# Reshaping a nanobody against a bacterial DUF5615 protein

The starting design was a nanobody seated across strands, helices and the C-terminal tail of a bacterial DUF5615 domain-containing protein. Every structure and binding outcome described here was computed rather than measured.

Target sequence: MKALLDMPVSVVLLDVLRTYGYEGVHAYQIGKERAPDRELLEIARREERVIITADLDFPRLLVLSGAEKPGVILFRGGNYSDREMSRLLERVLEEVPPDILECSICVVDRKRIRITRLPVGHKSR

Starting nanobody, numbered sequentially along the chain: EVQLVESGGGVVQPGGSLRLSCAASGFDIDDSFMYWYRQAAGIERELIATIIDEDFAYYVDSVKGRFTISRDNSENTMYLQMNSLRAEDTGLYYCARDQFTLDERDYWGQGTLVTVSS

Here is the predicted structure of the unmutated complex.
């Protein structure tokens, strides 16, 4: 799995990804600290990266476009410390296979992980 | 056993309001992605609203500003408040659940009919 971290998300999550054998880049590292959300979505789609964010605009854009990728990991439920955010991401990476994360919106908070496959609202039967 | 039961449909004049309910059993609605769909005659079901959490919901443009999705976890029930109804809102309204375990099975209610006519 490859990931793209949005600007508000802590860079410490790159270390979590590495522990699981996954690759990640932060928007700051690729000179995209001021890129609009739509541009980050396109970079993630082209490079086959899962977006890791707390910004609800990413799921909204995916719902509106009917897109099948990129996958999104979305933090919800509060202002997390670096340590809390790392524990939440570790839980996601342990519980959800990477091939599912790559085609899903995965919402994580302190209590649970909720997942819906992309395209959002497209049912298979 | 998972069940979803829609209610609250009826006949209403243009500009009127209805409140739909989706009573869930066999699971907690707070643990799943929940959806409202509608289906007009001869058309495929379309997603109209989804709720991500208490502060965040998505709406398709045709209903945004007129419809409000909400849920009551203590009653295990999801709602759709429909205001400023138009003839094109006529259709069968379904609630649906997406499963956390990533199995491909969706659960649907039987639907509740909304008719907007003068």
């Amino acid at each position: 799995m490859k990931a793209l971290l949005d600007m508000p998300v802590s860079v410490v999550l790159l270390d979590v990804l590495r522990t699981y054998g996954y690759e990640g880049v932060h928007a700051y590292q690729i000179g995209k600290e001021r890129a609009p959300d739509r541009e980050l979505l396109e970079i993630a789609r082209r490079e086959e990266r899962v977006i890791i964010t707390a910004d609800l605009d990413f799921p909204r854009l995916l719902v509106l476009s009917g897109a099948e990728k990129p996958g999104v990991i979305l933090f919800r439920g509060g202002n997390y410390s670096d340590r809390e955010m790392s524990r939440l991401l570790e839980r996601v990476l342990e519980e959800v296979p990477p091939d599912i994360l790559e085609c899903s919106i995965c919402v994580v908070d302190r209590k649970r992980i909720r997942i819906t496959r992309l395209p959002v609202g497209h049912k298979s039967r | 056993e998972v069940q979803l039961v829609e209610s609250g449909g009826g006949v209403v004049q243009p500009g009127g309001s209805l409140r739909l309910s989706c009573a869930a059993s066999g699971f907690d609605i707070d643990d799943s992605f929940m959806y409202w769909y509608r289906q007009a005659a001869g058309i495929e079901r379309e997603l109209i609203a989804t709720i991500i959490d208490e502060d965040f919901a998505y709406y398709v443009d045709s209903v945004k500003g007129r419809f409000t999705i909400s849920r009551d976890n203590s009653e295990n029930t999801m709602y759709l408040q429909m205001n400023s109804l138009r003839a094109e809102d006529t259709g069968l309204y379904y609630c649906a659940r997406d499963q956390f375990t990533l199995d491909e099975r969706d659960y649907w209610g039987q639907g509740t009919l909304v008719t907007v006519s003068s």

In CDR1, Phe33 lay against target Val107, Arg114, Ile115 and Thr116, while Asp30 and Asp31 paired with target Arg112. The binder's Tyr35 and Asp98 hydrogen-bonded to target Thr116. CDR2 met the target helix around Arg60, with binder Asp53 reaching target Arg76, and framework residues rested on the target's tail.

## Round 1

CDR3 received glycine in place of Phe100, tyrosine in place of Leu102 and serine in place of Asp103. Our calculations indicated that this was roughly neutral toward complex formation, so the starting design remained the running best. Gly100 exchanged the ring's packing against target Ile113 and Ile115 for a backbone hydrogen bond to the latter, perhaps an even trade. Tyr102 only grazed target Arg117, and Ser103 made no lasting contact.

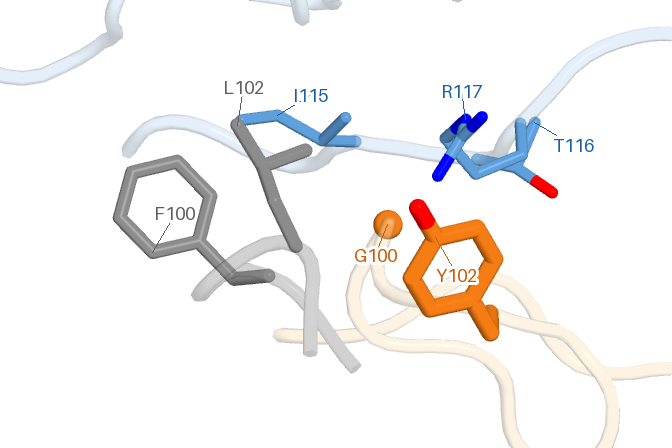
Glycine for Phe100 and tyrosine for Leu102 near target Ile115 and Arg117, with the old binder overlaid on the new pose, old side chains gray, new ones orange and target residues blue. Dashes in these pictures mark polar contacts in a single prediction; the text follows the consensus of the predictions, so the two can differ.

## Round 2

Tryptophan in place of Asp30, methionine in place of Phe33 and histidine in place of Ile52 probably impaired binding severely, by the prediction, and were discarded. No reliable pose emerged. Removing a salt bridge to target Arg112 along with the ring covering the target's strands may have been too costly.

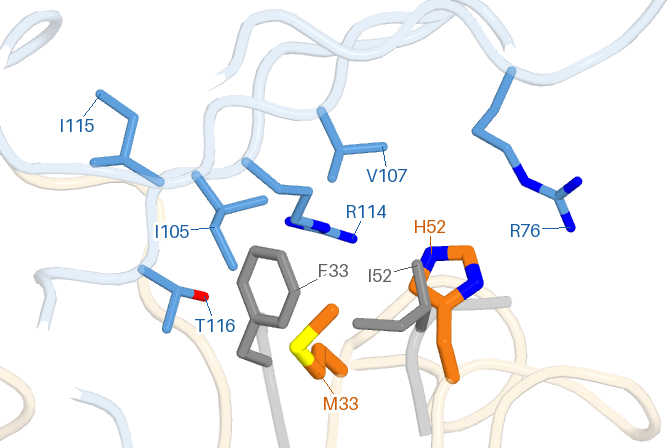
Methionine for Phe33 and histidine for Ile52, with target Val107, Arg114 and Thr116.

## Round 3

CDR2 took glutamate in place of Asp55 and valine in place of Tyr58. I'd call the pair a predicted winner for binding, and it became the running best. Tyr58 had hydrogen-bonded to the backbone of target Leu56 and Arg60. Valine gave up those bonds and nestled against target Arg60, Val63 and Leu64, while binder Thr50 also reached target Val63. This largely nonpolar helix face may prefer a compact hydrophobe, although valine was not tested alone. Glu55, like the aspartate, only brushed target Arg76.

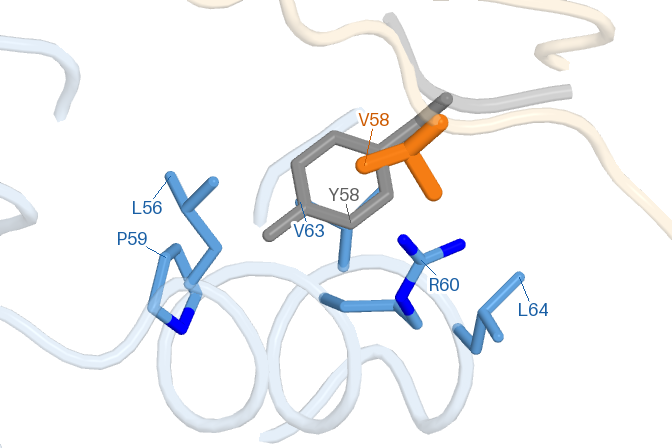
Valine for Tyr58 beside target Arg60, Val63 and Leu64.

## Round 4

Lysine in place of Tyr35, threonine in place of Asp53 and methionine in place of Phe56 produced looser predicted binding than the running best and were dropped. Lys35 still hydrogen-bonded to target Thr116, and Met56 kept the phenylalanine's partners. Thr53 touched target Arg76 but could not pair with its charge. Losing an acid and adding a base plausibly suited this basic surface poorly.

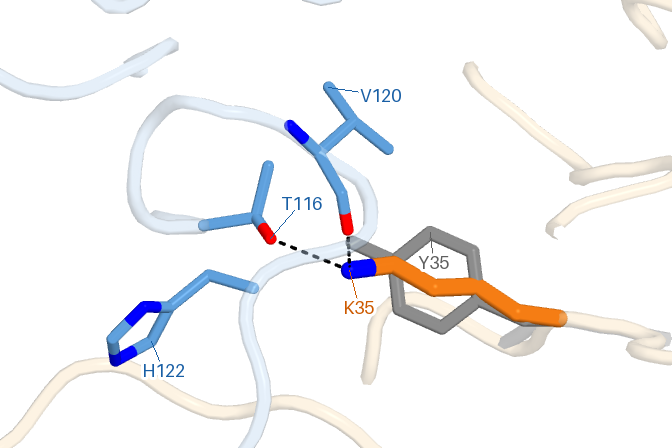
Lysine for Tyr35 near target Thr116, Val120 and His122.

## Round 5

With valine in place of Phe33, isoleucine in place of Ala57 and glycine in place of Phe100, the binder was expected to bind less avidly, and the running best stood. The pose shifted, and Val33 retained only target Thr116 from the ring's broad footprint, a likely source of the loss. Gly100 traded packing against target Ile115 for a backbone hydrogen bond to target Arg117. Position 57 stayed out of steady contact.

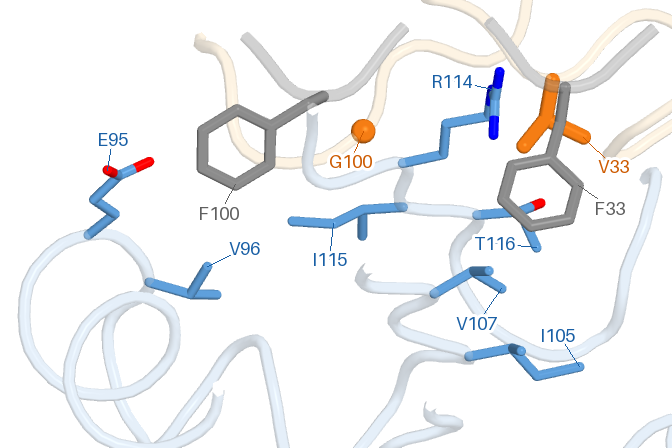
Glycine for Phe100 and valine for Phe33, with target Val107, Ile115 and Thr116.

## Round 6

Next came threonine in place of Tyr35, aspartate in place of Glu55 and methionine in place of Tyr59. The calculations indicated little effect on complex formation, and the changes were not kept. Thr35 lost the tyrosine's hold on target Thr116 and Val120, but Asp55 gained a salt bridge to target Arg76 and a backbone hydrogen bond to target Arg60, possibly compensating. Position 59 remained peripheral.

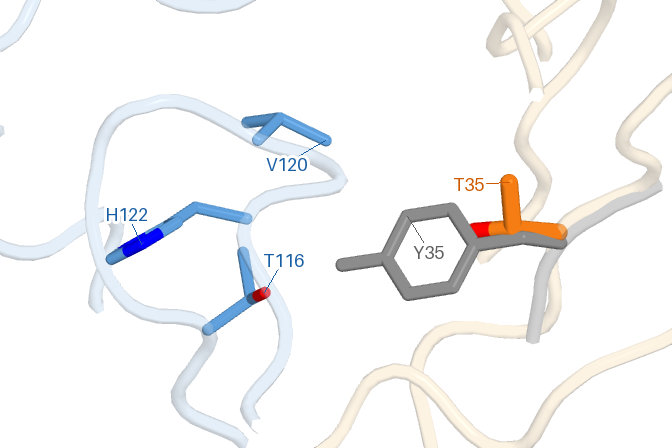
Threonine for Tyr35 near target Thr116, Val120 and His122.

## Round 7

Histidine in place of Phe33, serine in place of Ala57 and leucine in place of Asp106 were predicted to impair binding greatly and were set aside. The binder could not be placed with confidence. Of the replaced residues only Phe33 had been firmly engaged, so I suspected that the more polar histidine ring matched its patch badly.

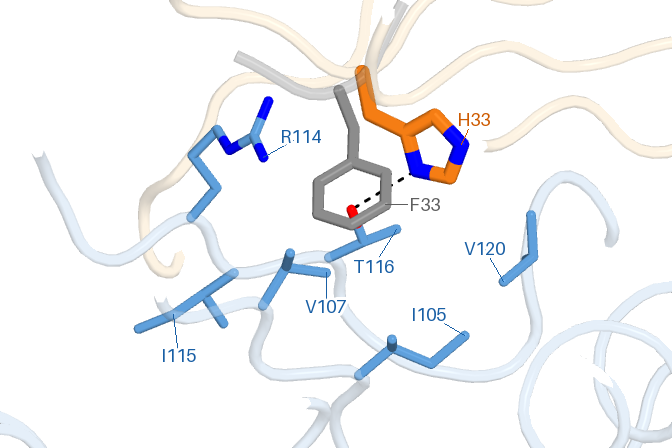
Histidine for Phe33, with target Val107, Arg114 and Ile115.

## Round 8

This round put aspartate in place of Phe33, glutamine in place of Glu55 and tyrosine in place of Ala57. I'd call the set a heavy loser for predicted binding, and it went no further. There was no trustworthy pose to inspect, but burying a carboxylate against target Val107 and Ile115 would presumably carry a steep desolvation cost.

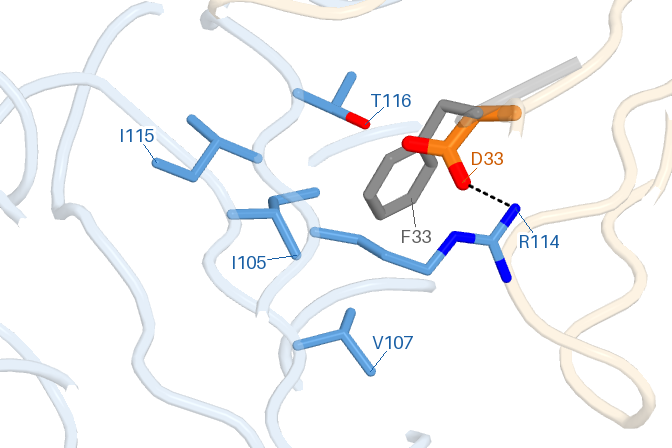
Aspartate for Phe33, with target Ile105, Val107 and Ile115.

## Round 9

Aspartate in place of Ser32, serine in place of Phe33 and leucine in place of Ile52 gave looser computed binding than the running best, which stayed. Ser33 hydrogen-bonded to target Thr116, while binder Tyr35 and Asp98 lost their bonds to it. Leu52 added packing there, and Asp32 found no partner. The new contacts apparently could not replace the ring's nonpolar surface.

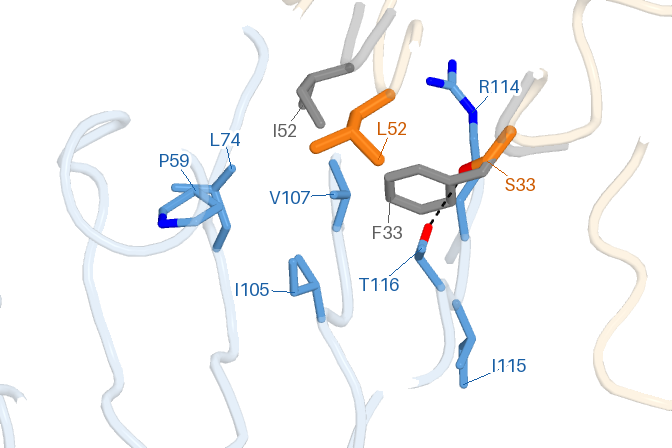
Serine for Phe33 and leucine for Ile52 near target Arg114 and Thr116.

## Round 10

With tyrosine in place of Ser32, threonine in place of Phe33 and leucine in place of Asp106, the binder was modelled to bind far less avidly and was not retained. Thr33 also swapped broad packing for a hydrogen bond to target Thr116, and Tyr35 again lost its own. Tyr32 made no stable contact. Leu106 settled against target Lys123, seemingly too little to offset those losses.

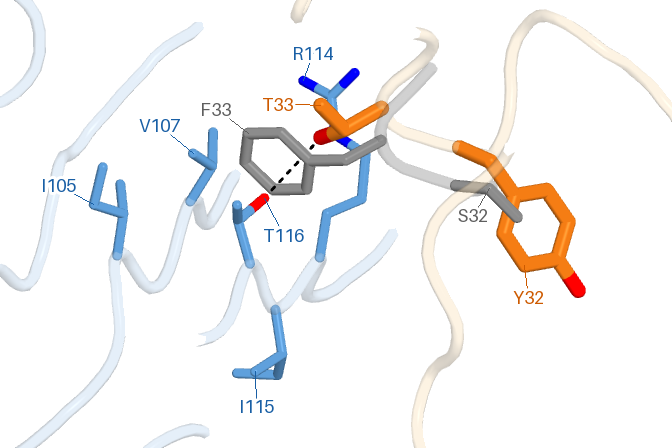
Threonine for Phe33 and tyrosine for Ser32, with target Val107, Arg114 and Thr116.

## Round 11

CDR3 received tyrosine in place of Leu102, proline in place of Glu104 and leucine in place of Asp106. Our calculations indicated that these favored complex formation, giving a new running best. The old residues had been at most marginally engaged. Now Tyr102 lay against target Pro97, Ile100 and Ile115, and its backbone hydrogen-bonded to target Arg117. Pro104 leaned on that arginine, and Leu106 on target Lys123. Since the same tyrosine had made little contact in round 1, its fit probably depended on its surroundings, perhaps including a loop stiffened by proline.

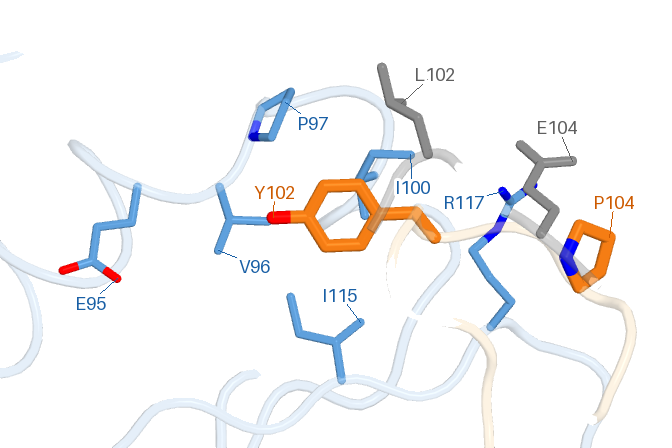
Tyrosine for Leu102 and proline for Glu104 near target Pro97, Ile100 and Arg117, with the old binder overlaid on the new pose.

## Round 12

Leucine in place of Phe56 and aspartate in place of Thr101 made essentially no difference to predicted binding and were not adopted. The new leucine kept contact with target Leu56 and touched target Pro59 instead of Arg60, suggesting that an aliphatic side chain could serve here. Neither residue at binder position 101 engaged the target steadily.

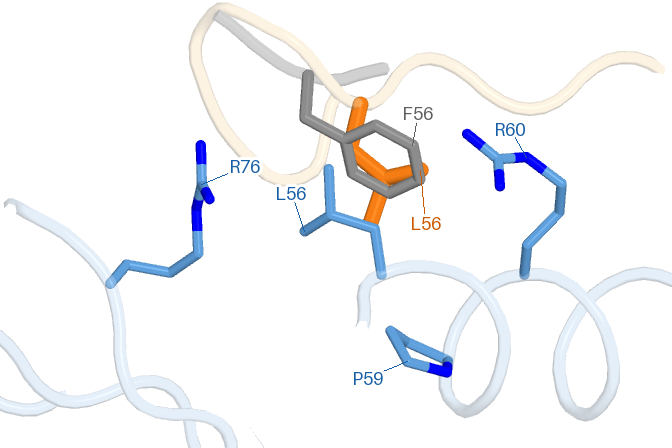
Leucine for binder Phe56 beside target Leu56, Pro59 and Arg60.

## Round 13

The changes were aspartate in place of Thr101, threonine in place of Asp103 and aspartate in place of Arg105. I'd call them a winner for computed binding, and they joined the running best. Local contacts did not explain why: Asp101 stayed free, Thr103 still skimmed target Arg117, and Asp105 largely lost the arginine's contact with target Arg125. A more negative loop may have suited the basic tail. Elsewhere, binder Tyr35 gained a hydrogen bond to target Lys123, and binder Tyr37 one to the backbone of target Val120.

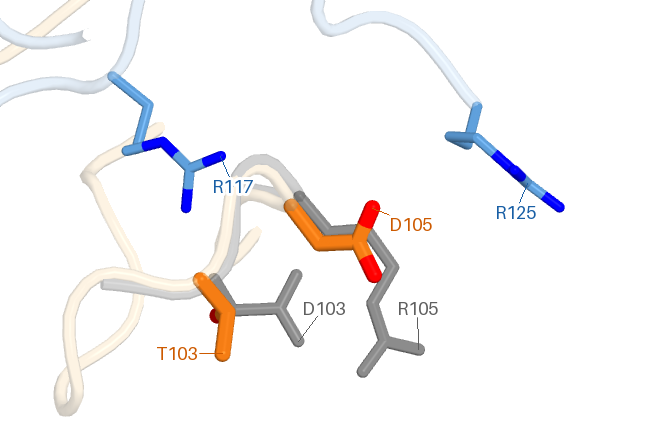
Aspartate for Arg105 and threonine for Asp103 near target Arg117 and Arg125.

## Round 14

Tyrosine in place of both Phe56 and Val58, with proline in place of Asp105, produced much looser predicted binding than the running best and was rejected. Tyr56 lost the phenylalanine's contacts with target Pro59 and Leu74, Tyr58 lost the valine's with target Arg60, and Pro105 had no steady partner. Larger, more polar side chains may have fitted poorly along the helix, consistent with round 3, though proline could also have distorted CDR3.

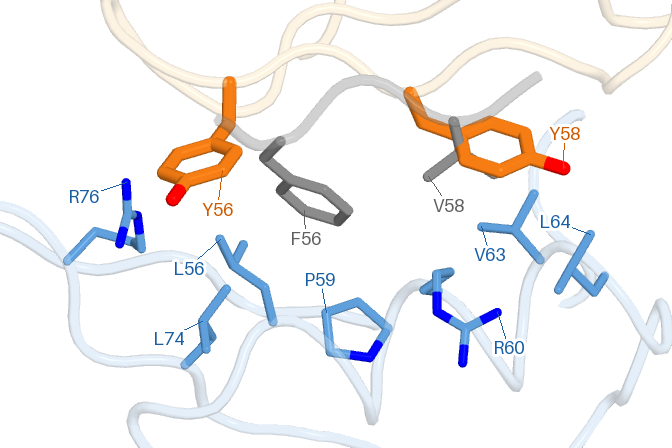
Tyrosines for Val58 and Phe56 beside target Pro59, Arg60, Val63 and Leu74.

## Round 15

With phenylalanine in place of Tyr35 and aspartate in place of both Glu55 and Leu106, the binder was expected to bind less avidly, so the changes were left behind. Lacking a hydroxyl, Phe35 still packed against the target's tail but lost the hydrogen bonds to target Thr116 and Lys123. Asp55 lost the salt bridge that Glu55 had by then formed with target Arg76. Asp106 replaced packing against target Lys123 with a salt bridge, apparently insufficient compensation.

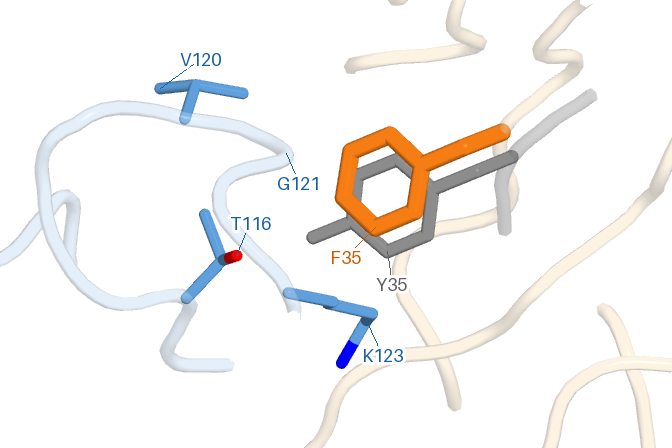
Phenylalanine for Tyr35 near target Thr116, Val120 and Lys123.

## What this target wants from a binder

The overall best design came from round 13 and was predicted to bind far better than the start. It carried Glu55 and Val58 in CDR2, and Asp101, Tyr102, Thr103, Pro104, Asp105 and Leu106 in CDR3.

Final sequence: EVQLVESGGGVVQPGGSLRLSCAASGFDIDDSFMYWYRQAAGIERELIATIIDEEFAVYVDSVKGRFTISRDNSENTMYLQMNSLRAEDTGLYYCARDQFDYTPDLYWGQGTLVTVSS

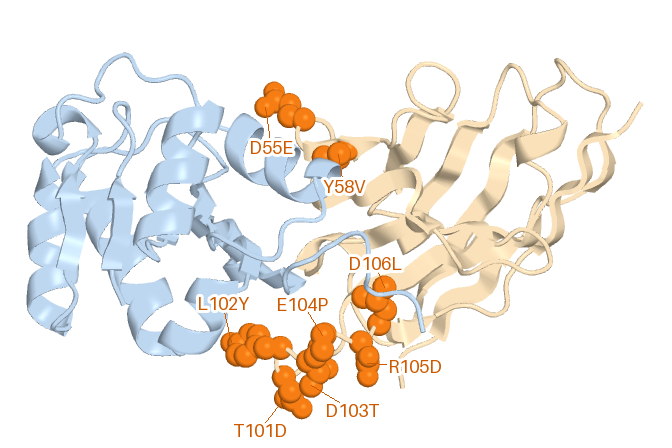
The final complex, with the target pale blue, the binder pale orange and side chains that differ from the start as orange spheres.

Because changes always came in groups, preferences at single positions remain inferences. Most consistently, the predictions favored phenylalanine at binder position 33, spread over the target's strands. Along the helix they favored phenylalanine or leucine at binder position 56 and a compact valine at 58. In CDR3 they favored Tyr102, Pro104 and Leu106 together, covering a nonpolar patch and the long side chains of target Arg117 and Lys123.

Around that core, the favored design met the target's positive charges with acids: binder Asp30 and Asp31 at target Arg112, binder Asp53 and Glu55 at target Arg76, and binder Asp98 at target Lys123. Its Tyr35 linked the target's strand and tail, although threonine was tolerated there in one combination.

The predictions argued against paired tyrosines at binder positions 56 and 58, against making the binding face more positive, and above all against a smaller or more polar residue at 33, since every design that gave up Phe33 fared worse.